Student: The target is a HEPN domain-containing protein from the TACK group of archaea, possibly just one domain of it. Its sequence is: MEEYKKWMVQAKEDLKTAEILHENGRYYASVFFCHQSVEKGLKALLIKGRKDPGKTHSLSDLLEMIETDLGIQVPTRVEKAVNQILPHYTLSRYPDVSDSLPSRIYDVETSERIMRSCKEVLEWLNQSLQ

The starting design is a 72-residue minibinder: SSSSSSSSKALIARYLRKGLAELEREYEEWLAEREEEEEDDDDDDDADEENEEMEAMYLAYLRIYREAIAAV

Where does it sit?

Tutor: On a mostly helical site. Target T17, I20, L21, Y28, A29, F32 and F33 offer a largely hydrophobic surface, with charged residues such as E13, D14, R26, K40 and R93 around it. All structures and outcomes here are computer predictions, not measurements.

Student: Take I64V+E67F. In the binder's second helix, I64 packs against target Y28 and F32, while E67 grazes R26 and Y28.

Tutor: That variant ranks worse, and the model cannot place it reliably. A shorter side chain against the aromatic rings or a lost acid near the arginine could be responsible.

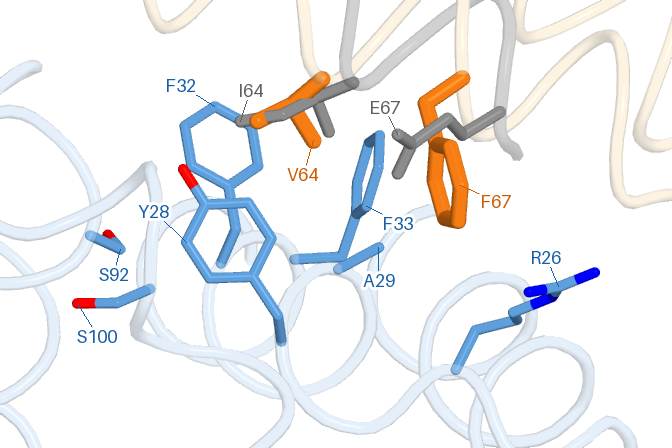
I64V+E67F near target R26, Y28 and F32, with old side chains gray, new ones orange and target residues blue. Throughout, dashed lines are the polar contacts of just the one model drawn; some don't hold up in repeat predictions, and the text doesn't count them.

Student: What about E55D+Y61T? E55 has no stable partner; Y61 lies against target F32 and R93 and hydrogen-bonds to Y89.

Tutor: Predicted affinity is higher, so this becomes the working design. T61 keeps the packing and hydrogen-bonds to target R93, while D55 stays out of contact. Binder E67 gains a hydrogen bond to target Y28, though binder I12 leaves T17 and I20. A compact hydroxyl side chain may fit better here, but neither mutation is isolated.

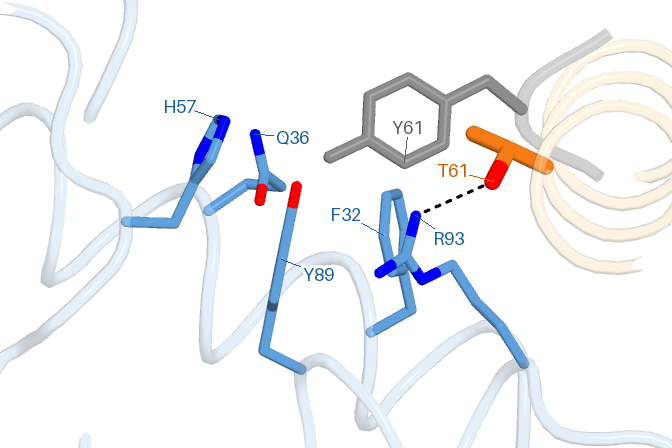
Y61T with target F32, Y89 and R93.

Student: And L16A+E53A+I64M? L16, in the first helix, packs on target T17 and F33. E53 brushes target Y94, and I64 now covers Y28, A29, F32 and F33.

Tutor: It ranks far worse, with no dependable pose. Alanine probably leaves a gap beside target F33, and flexible methionine may fit less snugly than isoleucine.

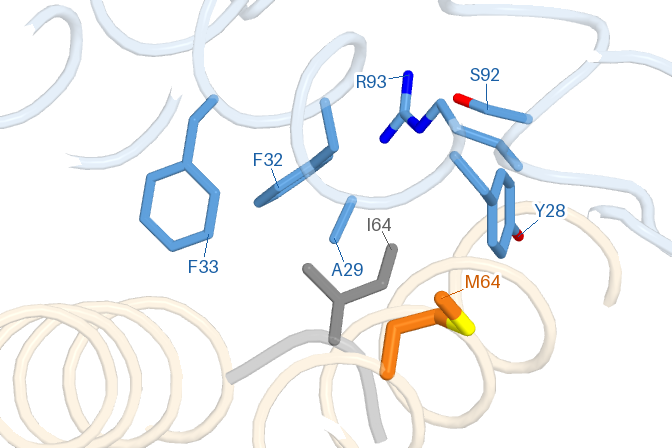
I64M among target Y28, A29, F32 and F33.

Student: How does E22Q+A60H+T61W fare? E22 makes no lasting contact, A60 rests on target R93, and T61 touches F32 and R93.

Tutor: The calculation strongly disfavors it. Q22 remains unengaged, H60 hydrogen-bonds to target Y28, and W61 meets target F32 and H57. Both positions let go of R93, and binder E67 loses its bond to Y28. Tryptophan may be too bulky, and it cannot mimic threonine's hydroxyl.

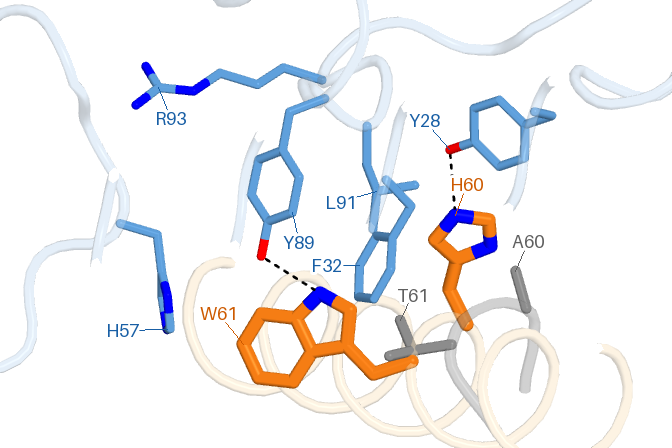
T61W+A60H with target Y28, F32, H57 and R93.

Student: Consider A60G+Y65V+E67Q. A60 touches target R93, Y65 packs on F33, and E67 has a salt bridge to R26 besides its bond to Y28.

Tutor: These are predicted to weaken binding, and the pose changes. G60 loses its contact, V65 still reaches target F33, and neutral Q67 only skims R26. The missing salt bridge may matter, as may glycine's tendency to loosen helices.

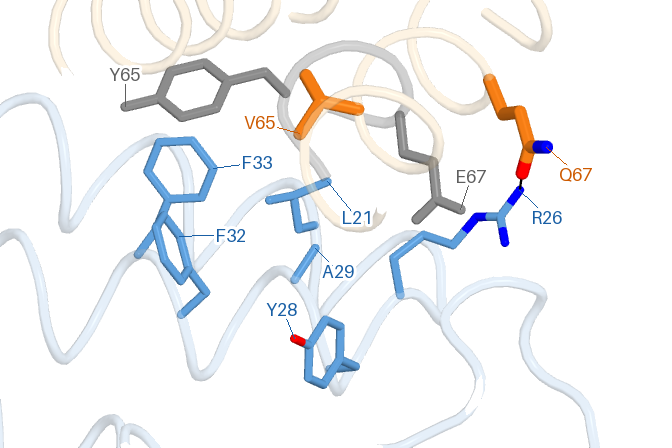
E67Q+Y65V near target R26, Y28 and F33.

Student: What of E67D+A71I? E67 holds target R26 and Y28, and A71 sits against N24.

Tutor: Predicted affinity hardly moves, so the working design stays. D67 keeps the hydrogen bond to target Y28 but loses the salt bridge, while I71 packs on N24 and R26. Either the bridge is dispensable or the added packing compensates.

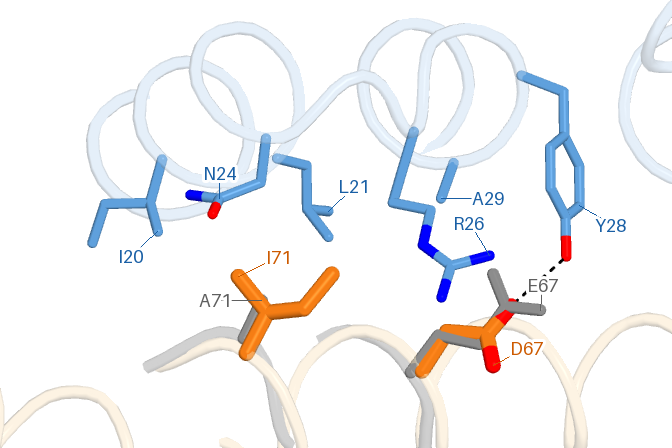
E67D+A71I with target N24, R26 and Y28.

Student: And L11R? L11, in the first helix, has no steady hold on the target.

Tutor: This mutation is predicted to strengthen binding and joins the working design. R11 packs against target E13 and forms a salt bridge with it. That pairing apparently outweighs the like charge of nearby target K16.

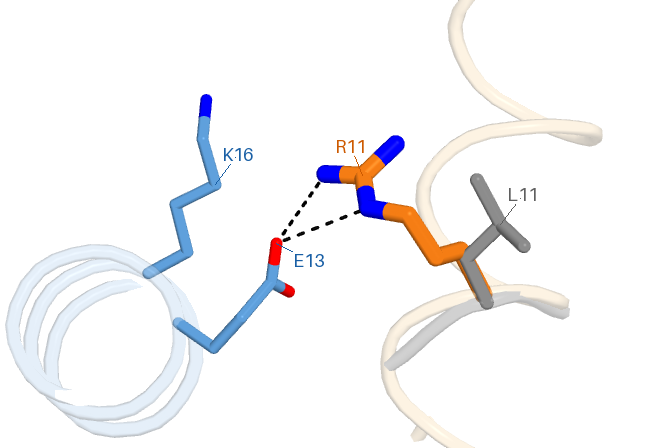
L11R beside target E13 and K16.

Student: What happens with I12Q+L16Q? I12 leans on target K16, and binder L16 on T17 and F33.

Tutor: Predicted affinity is much lower, and no trustworthy pose emerges. Burying polar amides means stripping away their water, which this hydrophobic patch probably cannot repay.

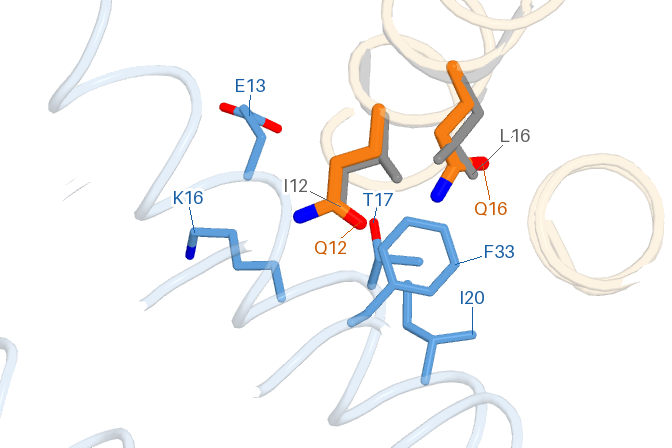
L16Q+I12Q laid onto the earlier pose, near target K16, T17 and F33.

Student: How about S4A+M54E+V72M? S4, in the opening loop, and M54, in the second helix, lack stable contacts. The terminal V72 touches target I20.

Tutor: The calculation favors them, and all three enter the working design. Binder A4, M72 and K9 now pack around target I20, although binder A71 leaves N24. E54 has no partner. Fuller cover of that hydrophobic side chain is a plausible reason, but no single mutation can be credited.

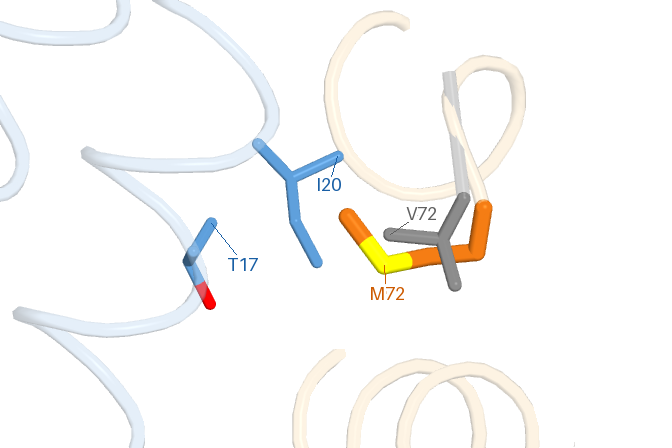
V72M with target T17 and I20.

Student: Then I64V+M72L? I64 spans target Y28, A29, F32 and F33, and M72 lies on I20.

Tutor: This pair ranks much worse. V64 loses target Y28 and picks up R93, while L72 still touches I20. Smaller side chains may fill these spaces less well, though such modest contact changes hardly explain so large a drop.

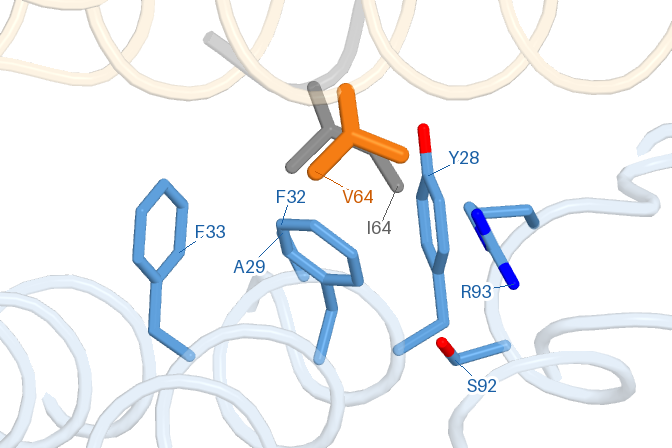
I64V with target Y28, F32, F33 and R93.

Student: What about S3K+Y15H+M72L? S3 grazes target E23, and M72 covers I20. Y15, in the first helix, packs on target Q10, E13 and D14, hydrogen-bonding to D14, K40 and the Q10 backbone.

Tutor: The combination is predicted to be harmful. H15 bonds to target E13 and D14 but no longer to K40 or Q10, perhaps because histidine is shorter. K3 finds no partner. L72 stays on target I20, but binder A4 and K9 come away from it.

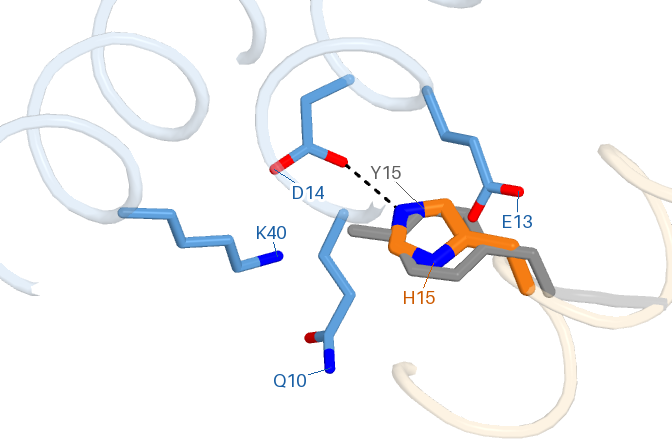
Y15H among target Q10, E13, D14 and K40.

Student: And S2G? S2, in the opening loop, only brushes target E23.

Tutor: It is predicted to be harmless, but brings no gain and is not kept. G2 brushes the same residue, so the serine probably contributes little.

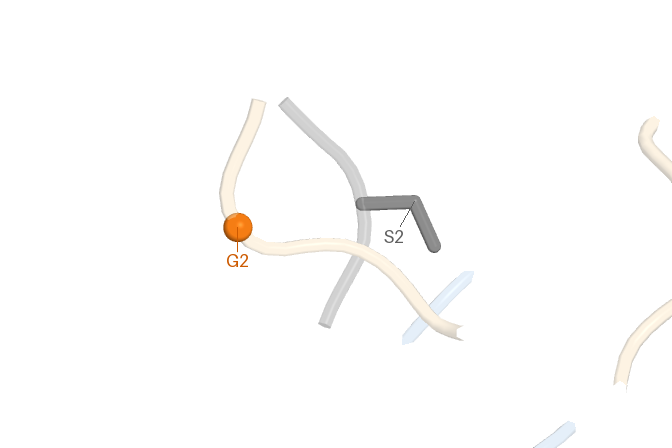
S2G, with the old binder laid onto the new pose and no target residue close enough to draw.

Student: Take L16K+E67K. L16 contacts target T17 and F33, while E67 pairs with R26 and Y28.

Tutor: The variant is heavily disfavored, and its placement is uncertain. One lysine would bury a charge against target F33, and the other would face the positive R26. Either could be costly.

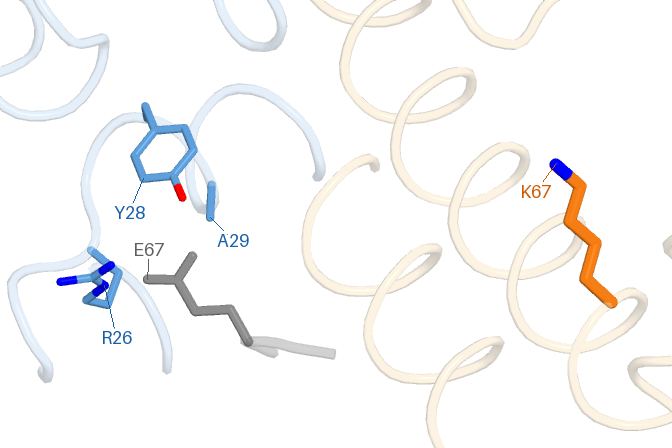
E67K laid onto the earlier pose, beside target R26 and Y28.

Student: What of Y15T+L16N+E67D? Y15 bonds to target Q10, D14 and K40, L16 packs on T17 and F33, and E67 bridges to R26.

Tutor: They are predicted to weaken binding greatly, leaving no reliable pose. E67D was tolerated alongside A71I, so suspicion falls on the first helix. Threonine lacks tyrosine's reach, and asparagine is a polar substitute for leucine.

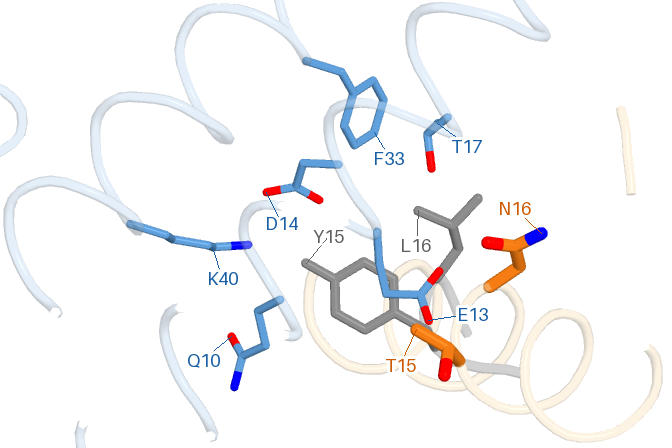
Y15T+L16N laid onto the earlier pose, near target D14, T17, F33 and K40.

Student: And R11L+E53Y+A60R? R11 pairs with target E13, E53 now has no steady contact, and A60 rests on R93.

Tutor: Predicted affinity falls sharply. L11 gives up the salt bridge, Y53 just skims target T90 and P95, and R60 packs against R93. Undoing the helpful L11R probably contributes, and the neighboring arginines may repel each other.

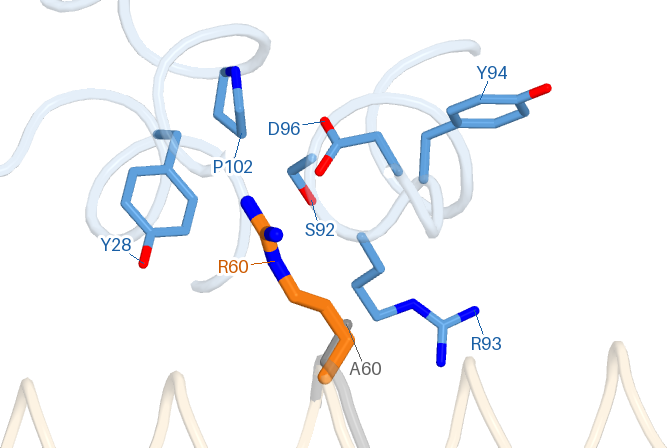
A60R with target Y28, R93 and Y94.

Student: How does S3K do alone, given that S3 grazes target E23?

Tutor: It ranks about the same and is not adopted. K3 forms no steady contact, and binder E67 loses some packing on target R26 and Y28. This suggests that the loss with S3K+Y15H+M72L comes from the other two mutations.

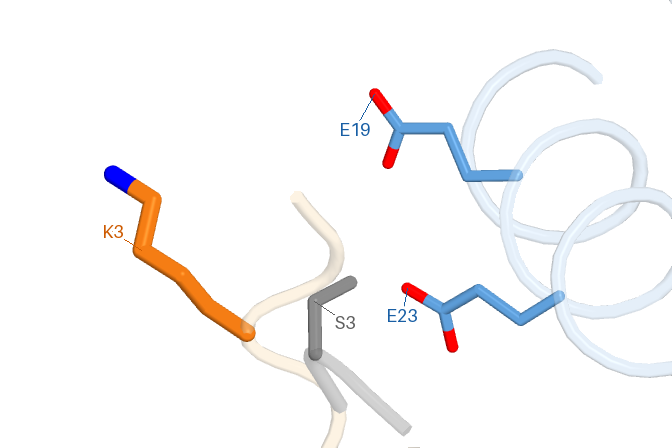
S3K near target E19 and E23.

Student: What about A60H+I64V? A60 touches target R93, and I64 covers Y28, A29, F32 and F33.

Tutor: Predicted binding is essentially unchanged, so the working design stands. V64 and E67 lose target Y28, but H60 packs on it and hydrogen-bonds to it. Binder I12 also gains target E13, T17 and I20. Histidine may make up for what valine leaves uncovered, so neither mutation is always damaging.

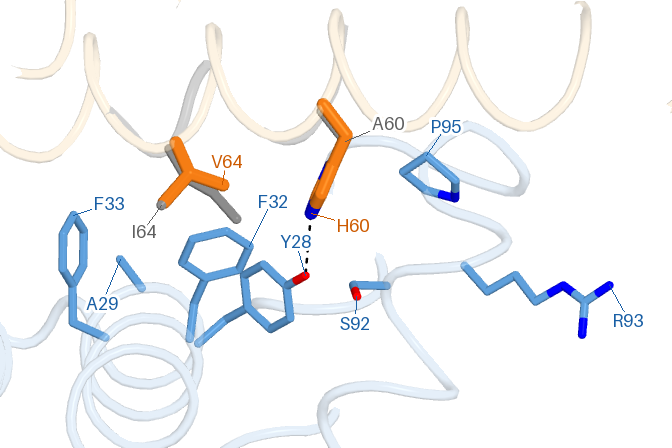
I64V+A60H with target Y28, F32, F33 and R93.

Student: And I12A+Y15F+E67R? I12 packs on target K16, Y15 bonds to Q10, D14 and K40, and E67 holds R26 and Y28.

Tutor: The result ranks far worse, with the binder in a different pose. F15 lands on target Y94, while A12 and R67 barely reach V97 and I105. Less packing, a missing hydroxyl and a reversed charge could each unsettle the original arrangement.

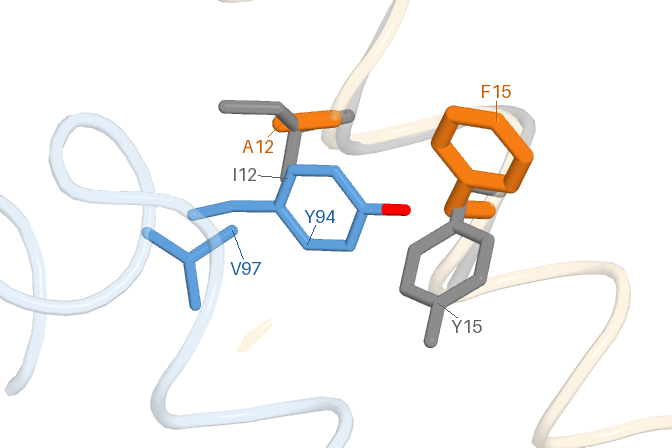
Y15F+I12A near target Y94 and V97, with the old binder laid onto the new pose.

Student: Which design is best overall?

Tutor: The one carrying S4A+L11R+M54E+E55D+Y61T+V72M. It ranks far better than the start, and its interface is predicted with confidence. Its sequence is: SSSASSSSKARIARYLRKGLAELEREYEEWLAEREEEEEDDDDDDDADEENEEEDAMYLATLRIYREAIAAM

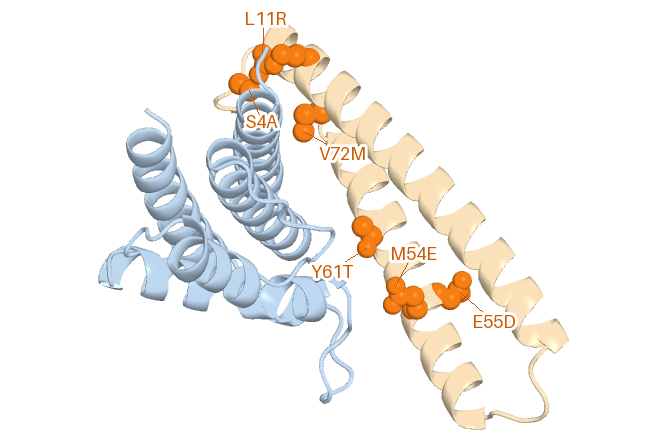
The final complex, with the target pale blue, the binder pale orange and side chains that differ from the start as orange spheres.

Student: So what does this target want from a binder?

Tutor: The predictions favor a hydrophobic center, with binder L16, I64, Y65 and A68 gathered around target F33, I12 against K16, and A4, K9 and M72 covering I20. Around that center, they favor arginine at binder 11 for target E13, tyrosine at 15 for D14 and K40, alanine at 60 and threonine at 61 for R93, and an acid at 67 near R26 and Y28.

They disfavor variants with small or polar residues at binder 12 or 16, replacements for Y15, tryptophan at 61, leucine at 72, or positive charges facing target R26 or R93. Valine at 64 is tolerated only in the variant where H60 covers target Y28. Most of these warnings come from combined mutations, so individual blame remains an inference.